# Fitting a minibinder to a DUF523 protein

How does a small helical protein grip a surface that is part oily and part charged? This site on a DUF523 domain-containing protein from Methanosarcinales mixes aromatic rings, charged side chains and exposed backbone. A binder must cover the rings without leaving polar groups buried and unpaired.

Target sequence: MNHMKEIHVISHCFLNPAARLKGLKPLPPLDLPGNIIQLPCPEATYSGLNRWEITREQLNFPNYRRFCRKIFQPTADILQMLYQAEYTITLLGVRGSPSCGVMNTSEGFEGGRLEKKDHVHIQGMGIFFEEIIQELESRDIEFNLYEK

Starting binder, 65 residues: GNNEPLTEEQKEELRKILRKLNYQDPMIEGIFEDLRELDFRRIKRGFEEGRVKEVLAEIREKLRQ

Predicted starting complex, target first:
Amino acid sequence: MNHMKEIHVISHCFLNPAARLKGLKPLPPLDLPGNIIQLPCPEATYSGLNRWEITREQLNFPNYRRFCRKIFQPTADILQMLYQAEYTITLLGVRGSPSCGVMNTSEGFEGGRLEKKDHVHIQGMGIFFEEIIQELESRDIEFNLYEK
Amino acid sequence: GNNEPLTEEQKEELRKILRKLNYQDPMIEGIFEDLRELDFRRIKRGFEEGRVKEVLAEIREKLRQ
């Protein structure tokens, strides 16, 4: 019985590599049965497709956090209805992402465009997922949390 | 004053500094919504002293309150 009432809420670029930062390794393929909700990509919608590599500290200002919370609202509304219908909610982030990391995010000093420095992955959560979690908690919605 | 919004001249000076730190223009314009004149003076001084990243970290921590 692997068909519990489940919703997988996944970072945008798992299903749409066109929005992923150019030059990064492909994300692992997903084999998730059942119901999927694809999140908007906060970095692509905020900075565009021609953006360069971004670090968590560059995004860590109130303006970006407000933007992340705003673009999550339609998904949050849907999740509230599904939670009240007894669905189990699982969030899936992107390991090392400054916006979508769960246990690991990216820290760097200058980003990648103008200097050839490697990002440092650190223990921490990406800004978008921090805002997602705060929003779900404010609505008393329980969830599971993973990254790949 | 030190709690006034940024002037357009102050924004232009900050753009030059933040671009040197590889911030992209949408991020820079968004950051201006959160900053005040005191923040500008701290960032400018930090840049002149080679400590701008440390100053930005302090400002981010202040803004989280």

All structures and binding effects here are computed estimates that would need experimental confirmation. Each trial changes the binder and is compared with the working design, the best so far.

## Trial 1

Is predicted binding preserved, improved or reduced by D34V and R64E? Greatly reduced. The binder's D34, in helix 2, touches target P62, hydrogen-bonds to target N63's backbone and forms a salt bridge with target R66. Valine can make neither polar bond. In helix 3, E64 would remove a repulsion with target R65, but the pair yields no reliable pose.

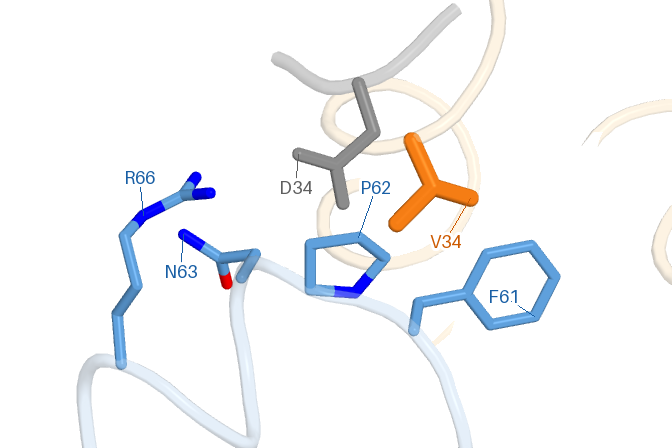
D34V overlaid on the earlier pose near target F61, P62, N63 and R66, with the old side chain gray, the new orange and the target blue. These views use one predicted model apiece and draw its polar contacts as dashes; the text goes by what most predictions agree on, which may be fewer bonds.

## Trial 2

Is D34I alone a predicted gain, loss or neutral change? A large loss, again without a dependable pose. Isoleucine offers only hydrocarbon, so the aspartate's polar bonds probably help anchor the binder.

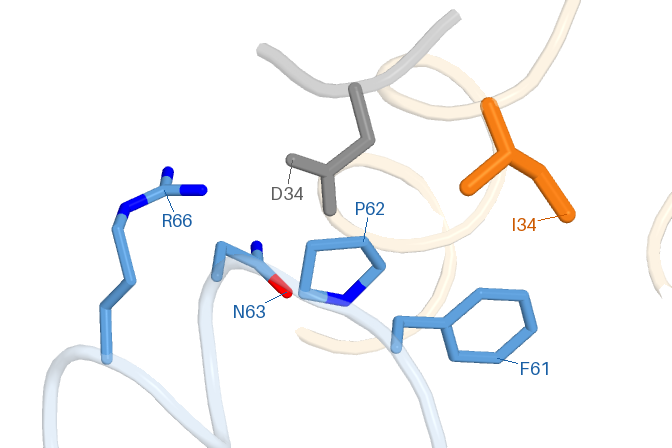
D34I beside target F61, P62, N63 and R66.

## Trial 3

Which way does predicted binding move with D34R and L63A? Sharply downward, and the binder's placement becomes uncertain. Arginine would face target R66 with a like charge, while alanine shortens the helix 3 leucine that covers target F61 and P62. Either could hurt.

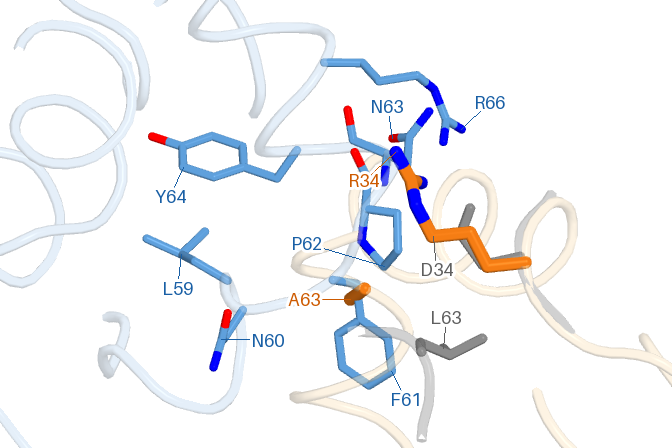
D34R and L63A overlaid on the earlier pose near target F61, P62, N63 and R66.

## Trial 4

Do G30A and R64K make a stronger predicted binder? No, a much weaker one. Helix 2's G30 only grazes target Y46 and N63, whereas alanine rests against that tyrosine. Lysine holds no lasting target contact, and binder M27 gains one with target Q58. These contacts do not explain the drop.

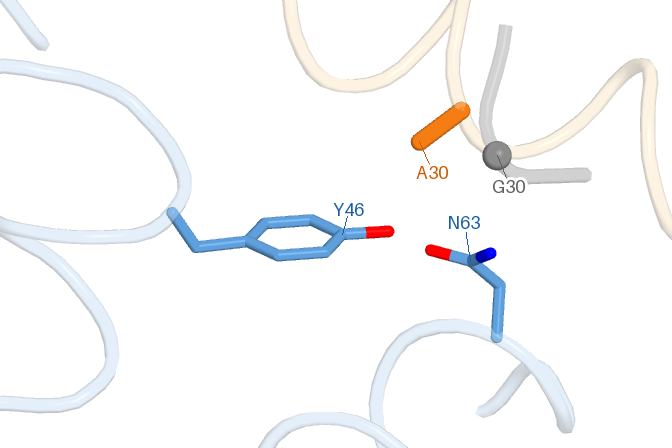
G30A beside target Y46 and N63.

## Trial 5

Do G30L and R60N preserve, improve or reduce modelled binding? They reduce it greatly. Leucine presses against target Y46 and N63. In helix 3, asparagine gives up the arginine's contacts with target E57 and F61, reaching target P62 and the backbone of target N60. The pose shifts and salt bridges to target R66 and E110 break, perhaps because leucine needs too much room.

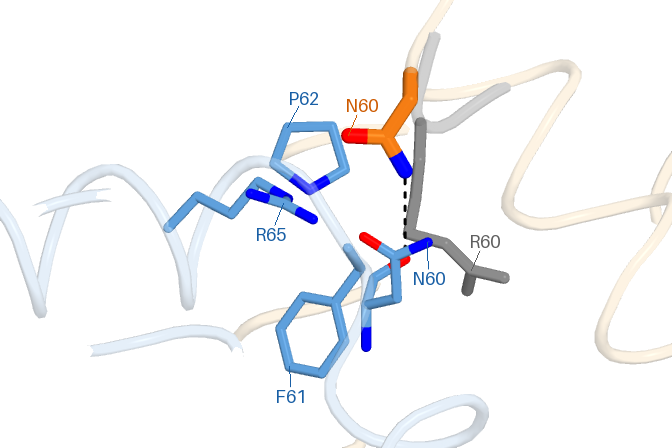
R60N near target N60, F61, P62 and R65, with the old binder overlaid on the new pose.

## Trial 6

Should we expect gain, loss or no difference from R19G and N22Q? A large loss, with no trustworthy pose. The binder's loop residue N22 bonds through its backbone to target W52 and Q58, and a longer side chain might disturb that fit. R19 has no stable target contact, but glycine could loosen helix 1.

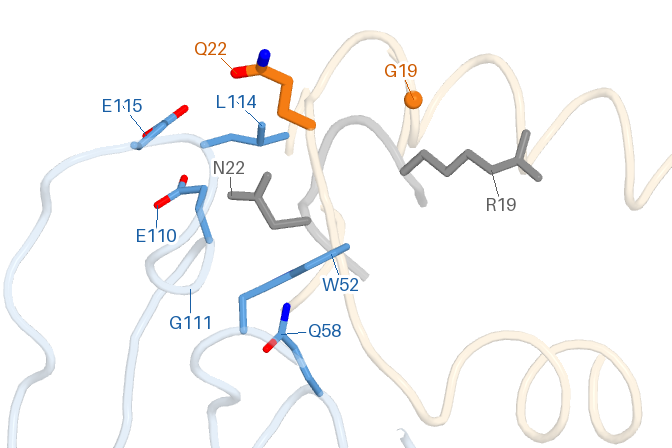
N22Q and R19G overlaid on the earlier pose near target W52, Q58 and L114.

## Trial 7

Where does N22V take predicted binding? Downward. Valine keeps the backbone bond to target W52 and touches target G112 and R113, but loses the bond to target Q58. Despite new contacts elsewhere, two salt bridges also go. A branched, nonpolar side chain may seat this loop less well.

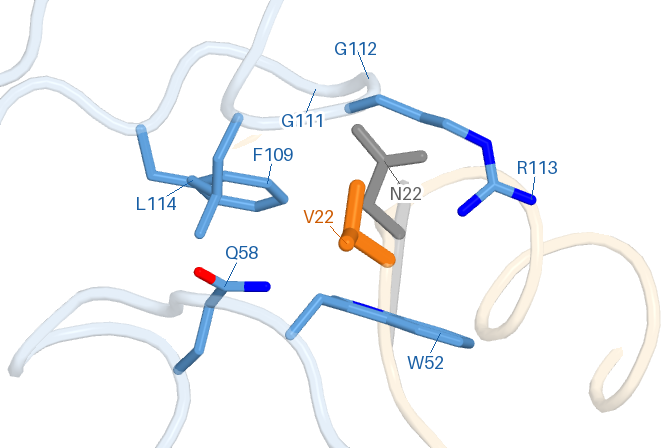
N22V near target W52, Q58, G112 and R113.

## Trial 8

Is G30T expected to bind more strongly? No, far more weakly, and no clear pose emerges. This change stands alone, and together with the alanine and leucine variants it suggests that helix 2 passes too close to the target for a side chain here.

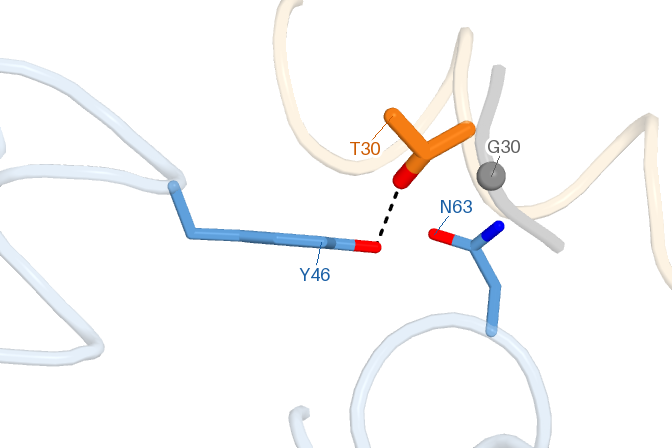
G30T beside target Y46 and N63.

## Trial 9

With I31Y and E33R, is computed binding preserved, improved or reduced? Reduced. Both sit in helix 2. Tyrosine keeps isoleucine's contact with target F61 and adds a bond to target Q58's backbone. Arginine forfeits glutamate's hydrogen bond to target N63 and salt bridge to target R66, which may outweigh that addition.

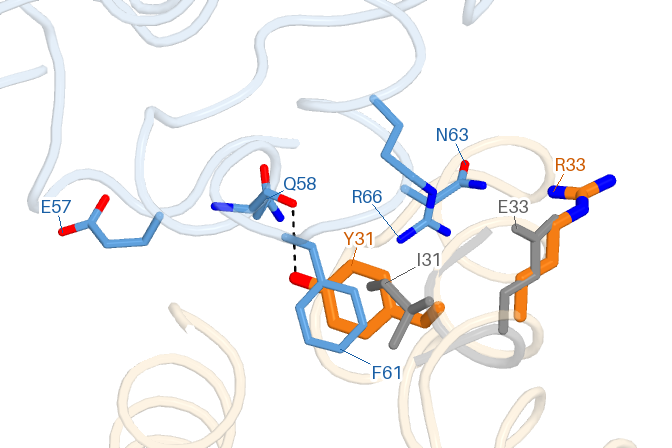
I31Y and E33R near target Q58, F61, N63 and R66.

## Trial 10

Are R60L and L63W together a predicted gain, loss or neutral? A gain. Leucine drops the arginine's target contacts, while tryptophan covers target F61 and P62 as L63 did, plausibly more fully with its broad ring. The binder's loop adds hydrogen bonds to target S47, W52 and E53, although its E33 and K53 lose their salt bridges. Neither change can be credited alone, and both enter the working design.

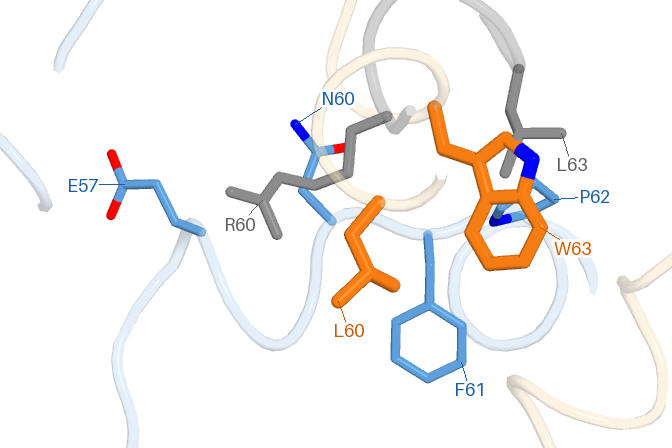
L63W and R60L near target E57, N60, F61 and P62.

## Trial 11

In which direction do Y23A and E33Y move modelled binding? Steeply downward, leaving the pose unresolved. Alanine removes the loop's ring that lies against target Q58, and tyrosine replaces the glutamate bonded to target N63. Either could be responsible.

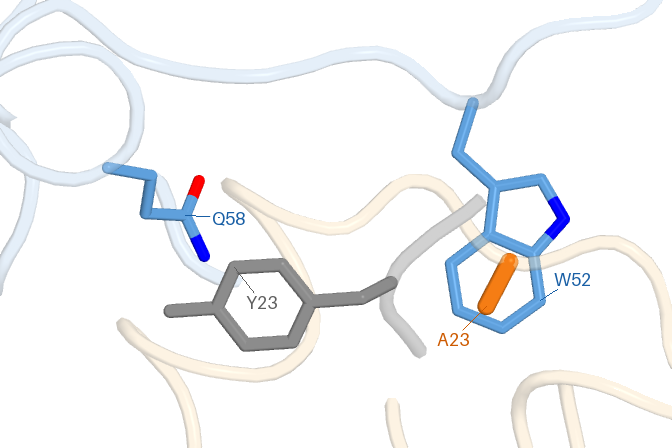
Y23A beside target W52 and Q58.

## Trial 12

Do L21M and N22S give stronger predicted binding? No, weaker. Methionine, in helix 1, keeps leucine's backbone bond to target Q58. Serine keeps the backbone bond to target W52 but trades asparagine's side-chain bonds to target W52 and E53 for one to target G111. The two effects cannot be separated here.

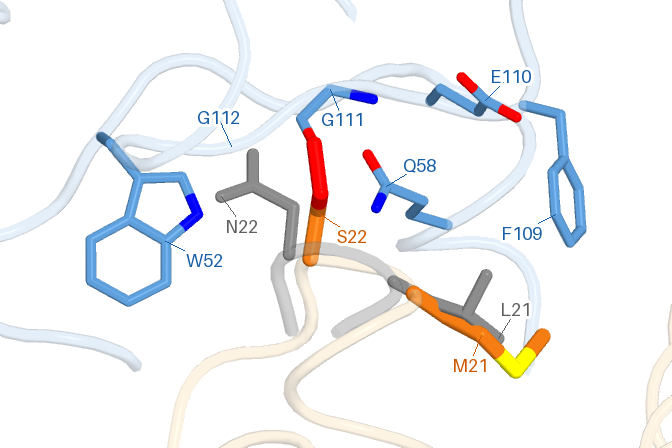
N22S and L21M near target W52, Q58 and G111, with the old binder overlaid on the new pose.

## Trial 13

Does predicted binding hold, rise or fall with Y23H and P26V? It falls a long way. Histidine still meets target Q58 and adds target F109, and valine touches target Y46 and S47 as proline did. Yet the loop loses three hydrogen bonds. Perhaps tyrosine's larger ring or proline's rigidity in helix 2 holds it in position.

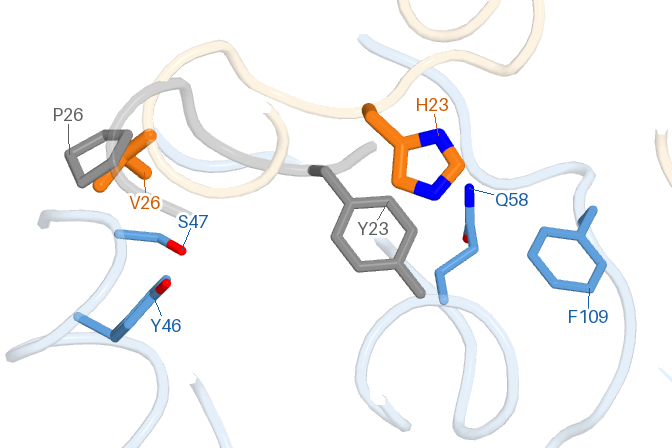
Y23H and P26V near target Y46, S47, Q58 and F109, with the old binder overlaid on the new pose.

## Trial 14

Gain, loss or neutral: what is predicted for Q24N and F32L? A gain, and both join the working design. The shorter amide in the loop still bonds to target S47 and touches target W52, while giving up target R51 and the bond to that tryptophan's backbone. Helix 2's position 32 makes no lasting target contact before or after. The contacts leave this gain unexplained.

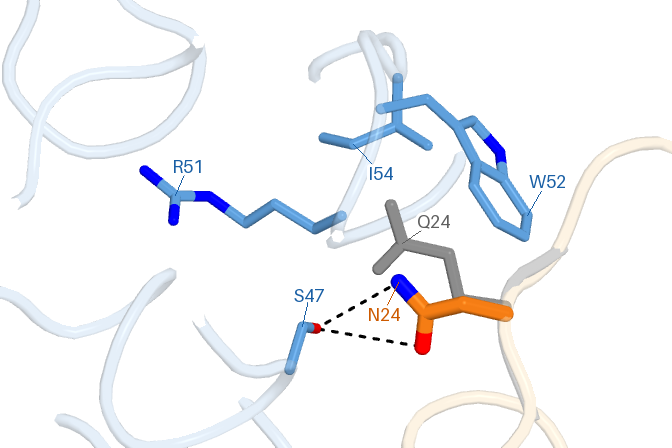
Q24N near target S47, R51, W52 and I54.

## Trial 15

Which way do P26Y and G30H send computed binding? Far downward, with no credible pose. Both put bulky rings where helix 2 runs close to target Y46, so crowding is a likely cause.

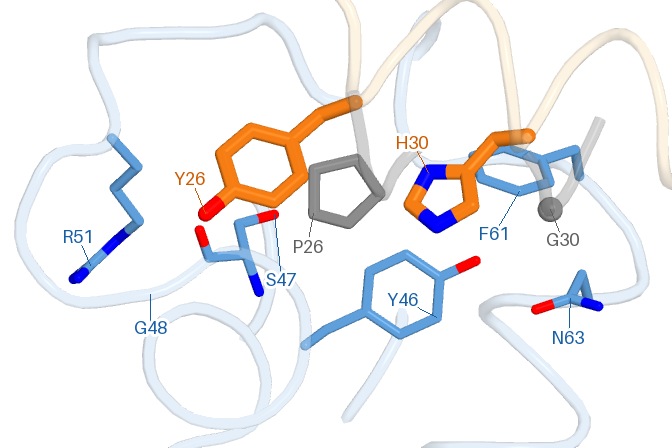
G30H and P26Y overlaid on the earlier pose near target Y46, S47, F61 and N63.

## Trial 16

Is R64E a stronger predicted binder than the working design? No, weaker. The binder's R64 now bonds to target E57's backbone and lies along target E57 and N60. Glutamate bonds to that asparagine and pairs with target R65, but abandons target E57, while binder D34 loses packing against target P62 and N63. The new salt bridge apparently does not repay these losses.

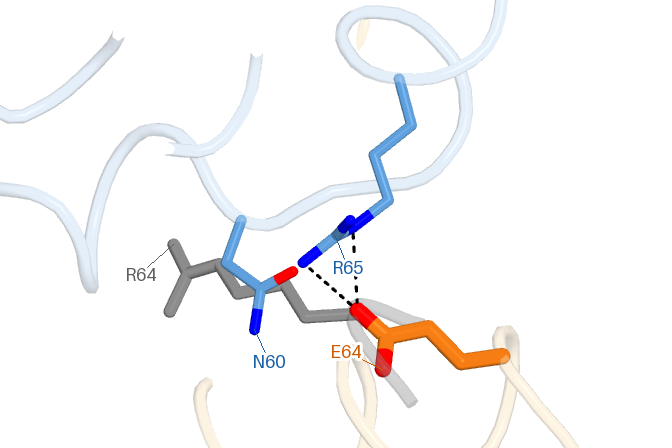
R64E beside target N60 and R65, with the old binder overlaid on the new pose.

## Trial 17

Does N22S alone preserve, improve or reduce predicted binding? It improves it, and is kept. Serine retains only the backbone bond to target W52, but binder L38 now reaches target P62, and binder R36 no longer sits near the like charge of target R66. The smaller residue may let the binder settle better. Trial 12 included L21M and preceded Q24N and F32L, so either difference could explain its opposite result.

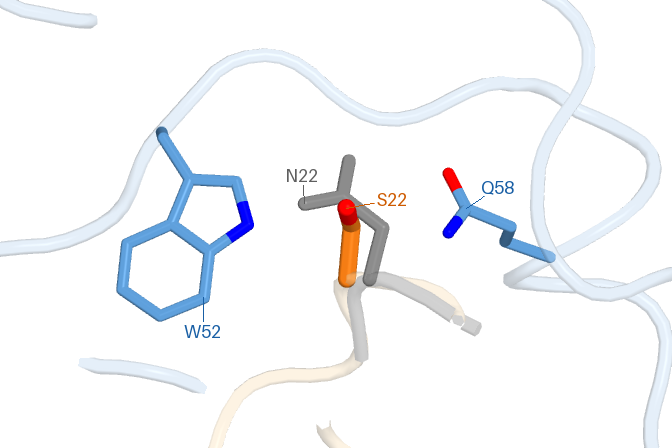
N22S beside target W52 and Q58, with the old binder overlaid on the new pose.

## What this target wants

The best design carries N22S, Q24N, F32L, R60L and L63W. It is predicted to bind far better than the start, with a confidently modelled interface.

Final binder: GNNEPLTEEQKEELRKILRKLSYNDPMIEGILEDLRELDFRRIKRGFEEGRVKEVLAEILEKWRQ

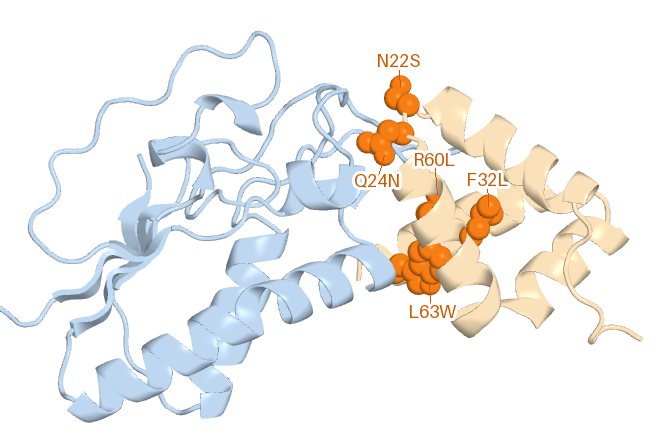
The final complex, with the target pale blue, the binder pale orange and side chains that differ from the start as orange spheres.

The predictions favor nonpolar cover for target Y46, F61 and P62, supplied by the binder's P26, M27, I31, L38 and W63. Around that core they favor polar partners: binder D34 for target N63 and R66, binder E33 for target N63, and binder R64 for target E57 and N60.

In and beside the binder's loop, they favor backbone bonds from L21 and S22 to target Q58 and W52, Y23's ring against that glutamine, and a short amide at 24 for target S47.

They argue against adding a side chain at binder position 30, removing the acid at 34, or placing valine at 22 or glutamate at 64. Replacing Y23, P26 or E33 also looks risky, though each was changed only alongside another residue.